User: Which surface of the target does this two-helix, 65-residue minibinder cover?

The target is Direct IAP-binding protein with low pI, from Osteoglossocephalai: MLLTADQLTHDSLIKRAASLVTDSSTSFLSQATLALIDATTDYSKVNDRRDECARFESTWVSAAKLCETAAEAAYVSGAEHASITMRTNMQVAQAQVDEARKLSAEAERKLAESKVMEVERMSQYVTSLENKDEEEVPEAYLRED

The starting binder is: PTNKELARAIIKLYEEMIKNFKEDGKIIIDYYKEFAPEKEPIFKKTLNETVADIKEAIEILKKVL

Modelled complex:
């Protein structure tokens, strides 16, 4: 059966529109894929650094305890100036560590806020699906299995 | 279905796709603004071109109506 000139033109227009959207959607997907790779890579680097920080935290605590022992030993041995100098250096080091912890805590807070937003979006989506399912299922049926 | 019925259905689909691409695009733009600001304009250009192409596809489909 032969198609009319209008049917051939209309078929061509529909195919052209579909091809245009397919090409543009592919281009968007490619850029969204790059963004996901970037975000995943950034997240992986953060996790690696968190593991390193945990090991260095333990090492730093051990070193601080050794320094305290040395300061105490210097004091008892009559080297009071050396003991005071070491304790002052330990206070400066502690302040530097506290500032780094503050920056780390700020980053963790931003991550937690992002996760809360994601959970809230997922909760709203799930609630929307449940409302559609509940509308189709009678209440009495659910209670009397 | 007739070509006119098909074109109407596809137009509605493309209108919903524009909304969805803008929503997804905003998430990516906000990420790049904070973490890679040099990439934001490149991505925004792709998003704007995608929306514009879908709008052009809708105008093409209106010729079937």
């Amino acid at each position: 059966m032969l198609l009319t000139a209008d049917q051939l033109t209309h078929d061509s227009l529909i195919k052209r529109a579909a091809s245009l959207v397919t090409d543009s959607s592919t281009s968007f997907l490619s850029q969204a894929t790059l963004a996901l790779i970037d975000a995943t890579t950034d997240y992986s680097k953060v996790n690696d650094r968190r593991d390193e920080c945990a090991r260095f935290e333990s090492t730093w605590v051990s070193a601080a305890k050794l320094c305290e022992t040395a300061a105490e030993a210097a004091y008892v041995s009559g080297a009071e100036h050396a003991s005071i100098t070491m304790r002052t250096n330990m206070q400066v080091a502690q302040a530097q560590v506290d500032e780094a912890r503050k920056l780390s805590a700020e980053a963790e807070r931003k991550l937690a806020e992002s996760k809360v937003m994601e959970v809230e979006r997922m909760s709203q989506y799930v609630t929307s699906l449940e409302n559609k399912d509940e509308e189709e299922v009678p209440e009495a049926y659910l209670r009397e299995d | 279905p007739t070509n006119k019925e098909l074109a109407r259905a596809i137009i509605k689909l493309y209108e919903e796709m524009i909304k969805n691409f803008k929503e997804d695009g905003k998430i990516i733009i906000d990420y790049y603004k904070e973490f890679a600001p040099e990439k934001e304009p490149i991505f925004k250009k792709t998003l704007n071109e995608t929306v514009a192409d879908i709008k052009e596809a809708i105008e093409i489909l209106k010729k079937v109506l």

Model: It lies along a helical face running from target H10 to D42, largely nonpolar around I14, A17, V21 and F28. All structures and outcomes here are computed, and none is measured. Each candidate is compared with the template, the best design so far.

User: Is D53K better, worse or the same for binding?

Model: About the same, by prediction. Lysine loses aspartate's hydrogen bond to target S24 but still rests against S24 and L20, so that bond seems dispensable. The template stays.

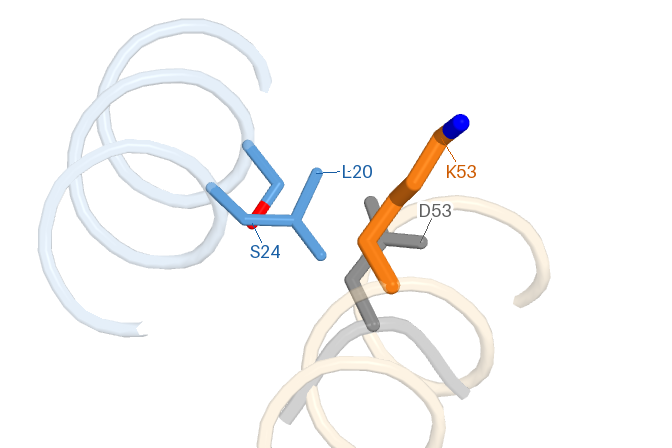
D53K beside target L20 and S24, with the old side chain gray, the new one orange and target residues blue. In every panel, a dashed line is a polar contact in that particular model; the description keeps to bonds found in a majority of the models.

User: Would G25V, Y31M and K39R compromise the binder's hold?

Model: Yes, the predicted hold weakens, so they are dropped. Valine finds no steady contact, methionine trades target A39 and D42 for R55 and F56, and arginine keeps the salt bridge to target D38. The binder shifts and loses packing on target S25 and A32, with no single substitution clearly responsible.

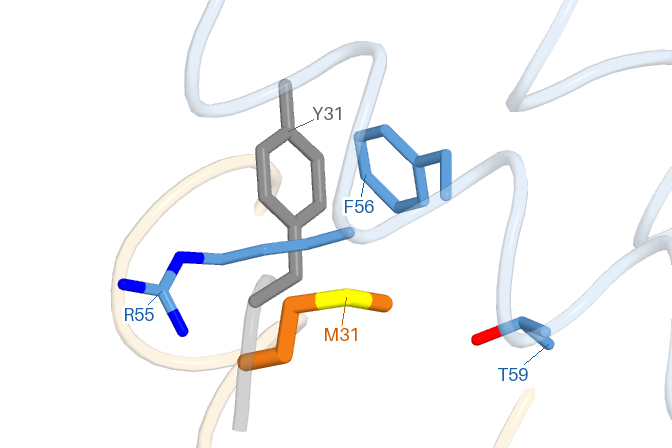
Y31M near target R55, F56 and T59, with the old binder overlaid on the new pose.

User: How does A57V compare with the template?

Model: It probably underperforms by a wide margin and is discarded. The binder's alanine sits against target A17, and with valine no reliable pose emerges. A branched side chain may not fit where the helices approach so closely.

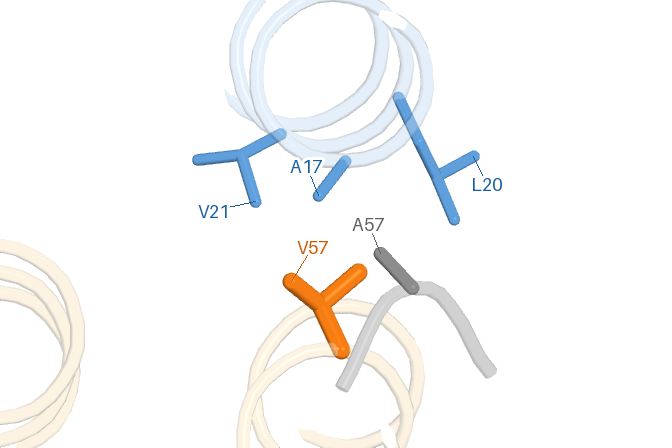
A57V with target A17, L20 and V21.

User: If I order F21V with D53Q, should I expect better or worse binding?

Model: Neither; predicted binding is similar, and the template stands. Valine keeps target F28 but lets go of S25, while glutamine retains target L20 and S24 without the hydrogen bond. New contacts from binder D24 and T50 to target F28 may offset the losses.

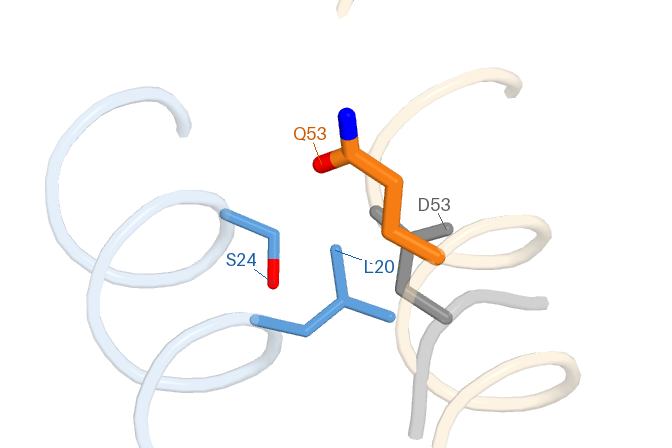
D53Q next to target L20 and S24.

User: Is combining Y14L, Y32L and E56L favourable?

Model: No, it is predicted to be very unfavourable and is set aside. In the template, Y14 touches target V21, Y32 hydrogen-bonds to target A35 and D38, and E56 lies on target L20. The candidate has no dependable pose, so its contacts cannot show which loss matters.

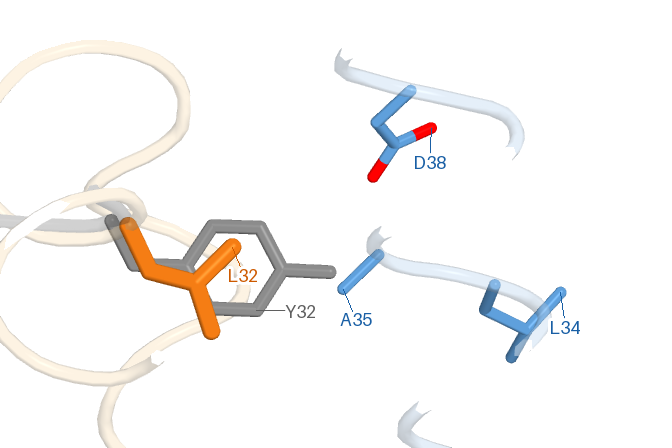
Y32L near target L34, A35 and D38, with the variant laid onto the earlier pose.

User: Is Y32K alone better, worse or the same?

Model: Worse in the prediction, so tyrosine stays. Its ring lies on target A35, and it hydrogen-bonds to that residue's backbone and to target D38. Lysine only grazes D38, and its opposite charge apparently cannot replace that fit.

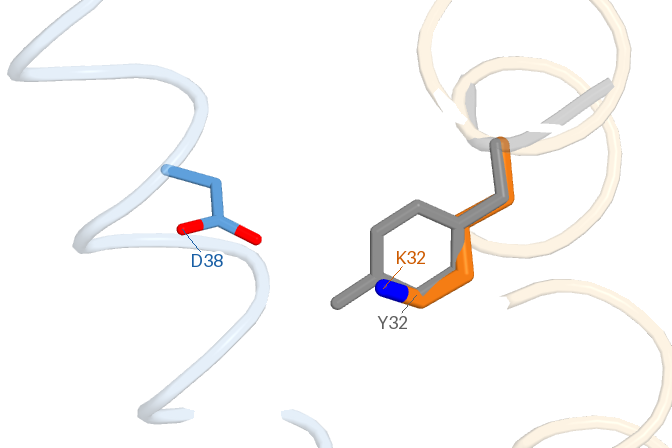
Y32K beside target D38, with the old binder overlaid on the new pose.

User: Would N20T compromise the hold?

Model: Unlikely; the predicted hold tightens, and this becomes the template. Neither asparagine nor threonine steadily touches the target, so local contacts do not explain the gain. It may be indirect, as binder I27 now meets target R121 and binder T50 meets target F28.

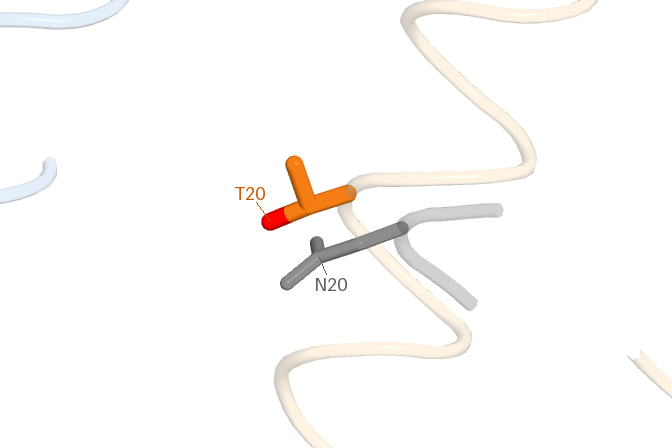
N20T, with no target residue near enough to draw.

User: How do I42R and V64P compare with this template?

Model: They probably underperform and are not kept. Arginine, like isoleucine, only brushes target Q31, and proline keeps valine's contacts with target H10 and L13. However, the binder shifts, and its N3 loses target D11 and I14. Proline might disturb the helix end, but its effect is not isolated.

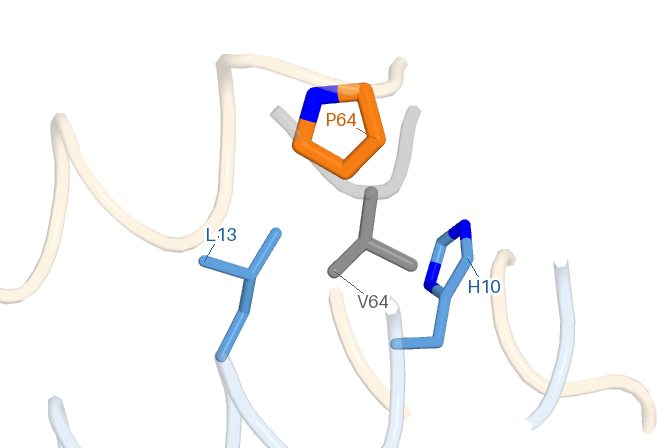
V64P against target H10 and L13, with the old binder overlaid on the new pose.

User: Should I expect better or worse binding from N3D, D24L and D53K?

Model: Better; predicted binding improves, making this the template. Aspartate 3 hydrogen-bonds to target H10, though it sits near the like-charged D11, and lysine 53 still covers target L20 and S24. Where aspartate 24 made little contact, leucine nestles among target F28, F56, T59 and W60.

The binder shifts, its I10 and L13 gaining target A73, T69 and A70 while its Y32 loses its hydrogen bonds. Burying leucine among aromatic rings is a plausible benefit, although the credit belongs to the set.

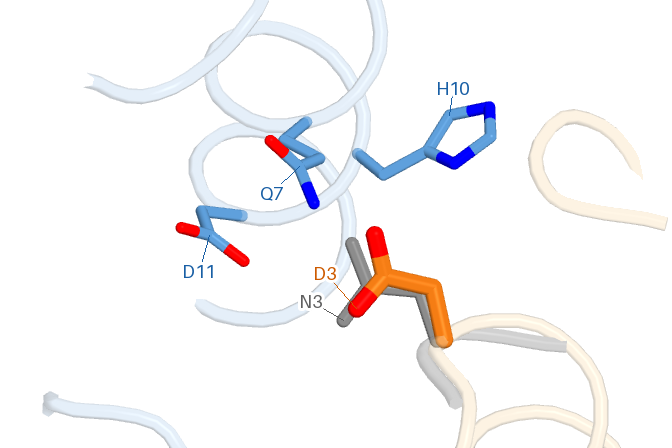
N3D near target Q7, H10 and D11, with the old binder overlaid on the new pose.

User: Are E23A, L24R and L47Q favourable together?

Model: No, they are computed to be highly unfavourable and are dropped. Alanine loses a faint contact with target T59, and glutamine still touches target F28. Arginine leaves leucine's aromatic pocket and merely skims target Y125, while the shifted binder loses target T69 and A73. That pocket probably suits a charge poorly.

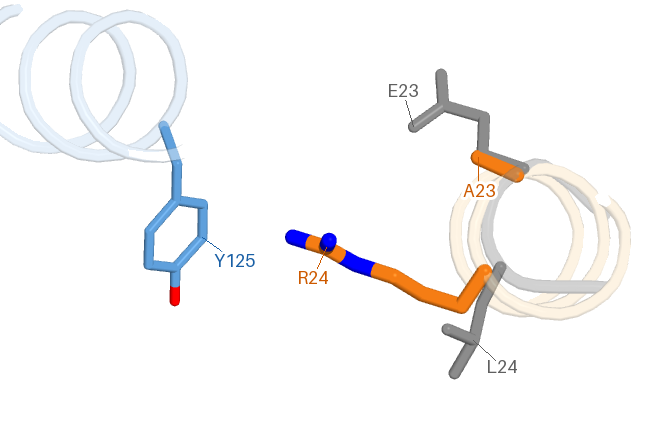
L24R and E23A with target Y125, the old binder overlaid on the new pose.

User: Is the candidate with L24Y, F35W and L61D better, worse or the same?

Model: Worse, as modelled, so the template stays. Tyrosine keeps only target F28 from leucine's pocket, and tryptophan largely loses phenylalanine's packing on target D42 and Y43. Aspartate trades target I14 and A17 for L13 and a salt bridge to R16. The binder shifts, and the new bridge apparently cannot repay the lost packing.

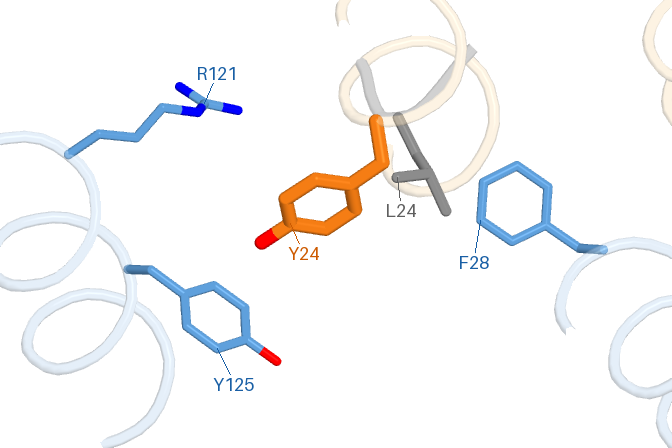
L24Y with target F28, R121 and Y125, the old binder overlaid on the new pose.

User: Would Y31V with K55E compromise the hold?

Model: Unlikely; the predicted hold is far tighter, and both enter the template. Tyrosine touches target D38, A39, D42, Y43 and F56, with hydrogen bonds, whereas valine keeps just F56. Binder position 55 has no steady contact either way. The contacts do not explain the gain; relief of crowding or the changed charge might contribute.

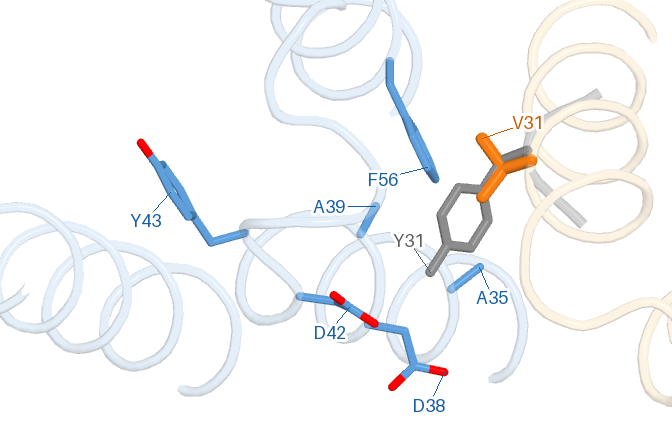
Y31V among target A35, D38, A39, D42, Y43 and F56.

User: How do I27V, I28T and K63A compare?

Model: They probably underperform the template, which stays. Valine keeps target F56 but loses R55 and T59, and threonine keeps target A32 but loses A35 and F56. Position 63 has little contact before or after. Smaller side chains likely cover this patch less well, and binder K39 also loses its salt bridge to target D38.

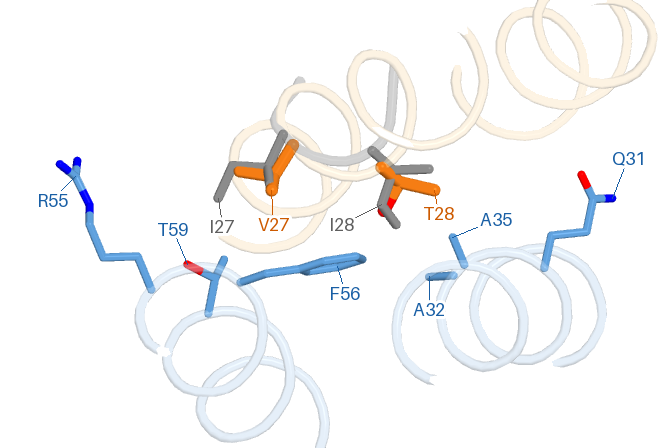
I28T and I27V with target A32, A35, R55, F56 and T59.

User: Should F21I, I28W and E56L bind better or worse?

Model: Much worse, by prediction, so they are left out. Isoleucine keeps target F28 and gains L66 but loses S25, A63 and C67. Tryptophan gains target F28 and a hydrogen bond to T59 while losing A35, and leucine stays on target L20. Binder L13 also leaves target A70, so the reshaped side chains may unsettle neighbouring packing.

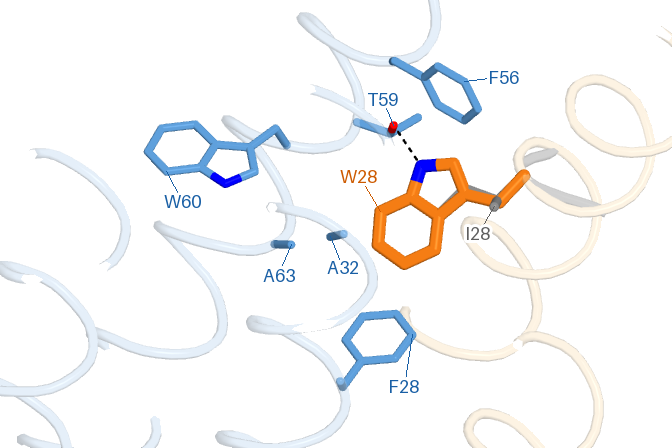
I28W near target F28, A32, F56 and T59, with the old binder overlaid on the new pose.

User: Is L13A favourable?

Model: No, the prediction is strongly unfavourable, and leucine stays. The binder's leucine lies across target T69 and A70, while alanine scarcely reaches target L66. Binder L6 also loses target I14. This lone substitution suggests that the site needs a sizeable nonpolar side chain.

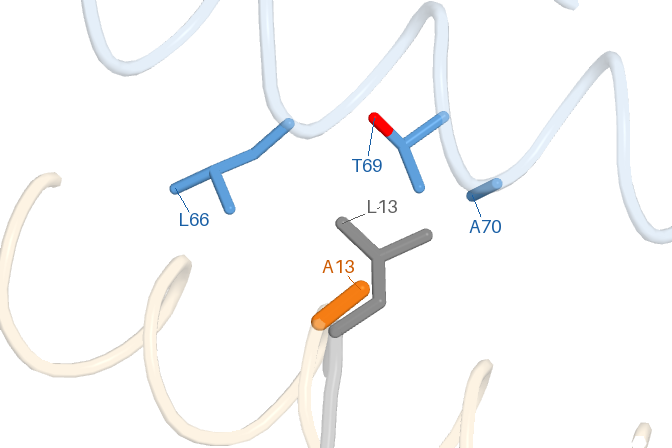
L13A facing target L66, T69 and A70.

User: Is K53E with E56K better, worse or the same?

Model: About the same in the model, leaving the template unchanged. Glutamate 53 keeps target S24 but loses L20, while lysine 56 stays on L20, close to the like-charged target R16. This edge seems tolerant of swapped charges.

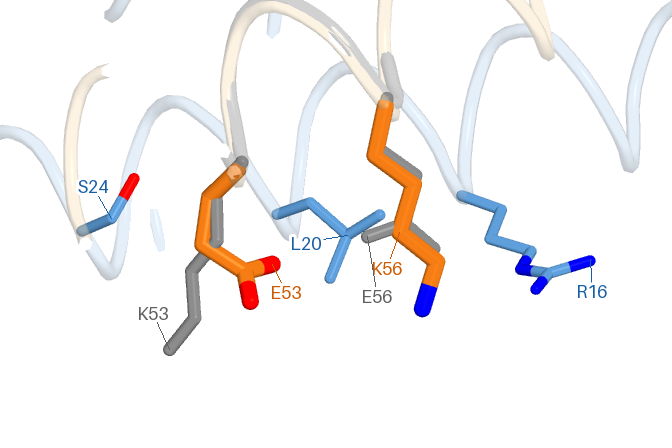
K53E and E56K beside target R16, L20 and S24.

User: Would L13Q with I27D compromise the hold?

Model: Yes, the predicted hold weakens sharply, so neither is kept. Glutamine loses leucine's contacts with target T69 and A70, aspartate loses isoleucine's with target R55, F56 and T59, and the binder shifts. Polar groups seem poor replacements for this packing, though their separate costs are unknown.

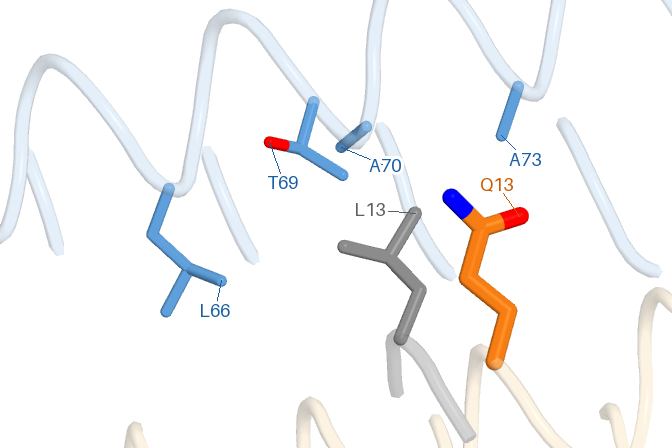
L13Q near target L66, T69, A70 and A73.

User: Which design comes out best, and what does this target want?

Model: The best carries N3D, N20T, D24L, Y31V, D53K and K55E, and is predicted to bind far better than the start: PTDKELARAIIKLYEEMIKTFKELGKIIIDVYKEFAPEKEPIFKKTLNETVAKIEEAIEILKKVL

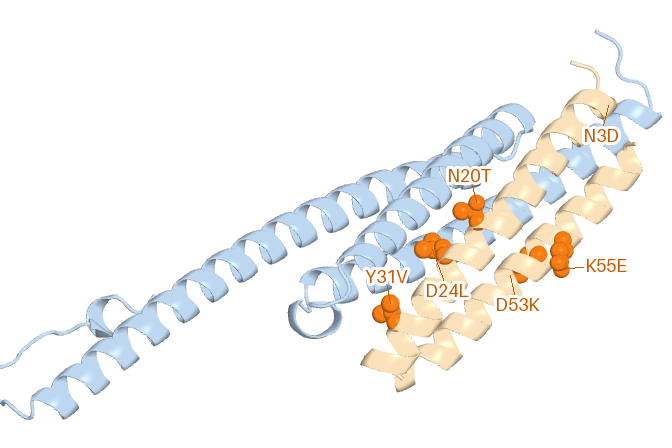
The final complex, with the target pale blue, the binder pale orange and side chains that differ from the start as orange spheres.

The predictions favor nonpolar coverage of neighbouring target helices. Binder L13 covers target T69 and A70, while binder F21, L24, I27 and I28 fill the region around target F28, F56 and T59. On the binder's second helix, small A57 sits against target A17, and L61 covers target I14 and A17.

They also favor binder Y32 over lysine against target A35, and V31 paired with E55, although that pair's advantage is unexplained. Binder position 53 accepts varied polar side chains.

The clearest things to avoid are shrinking binder L13 and enlarging binder A57. Evidence from combined substitutions also argues against polar or charged side chains at binder positions 13, 24, 27, 28 and 61, and against trading snug nonpolar packing for an extra hydrogen bond or salt bridge.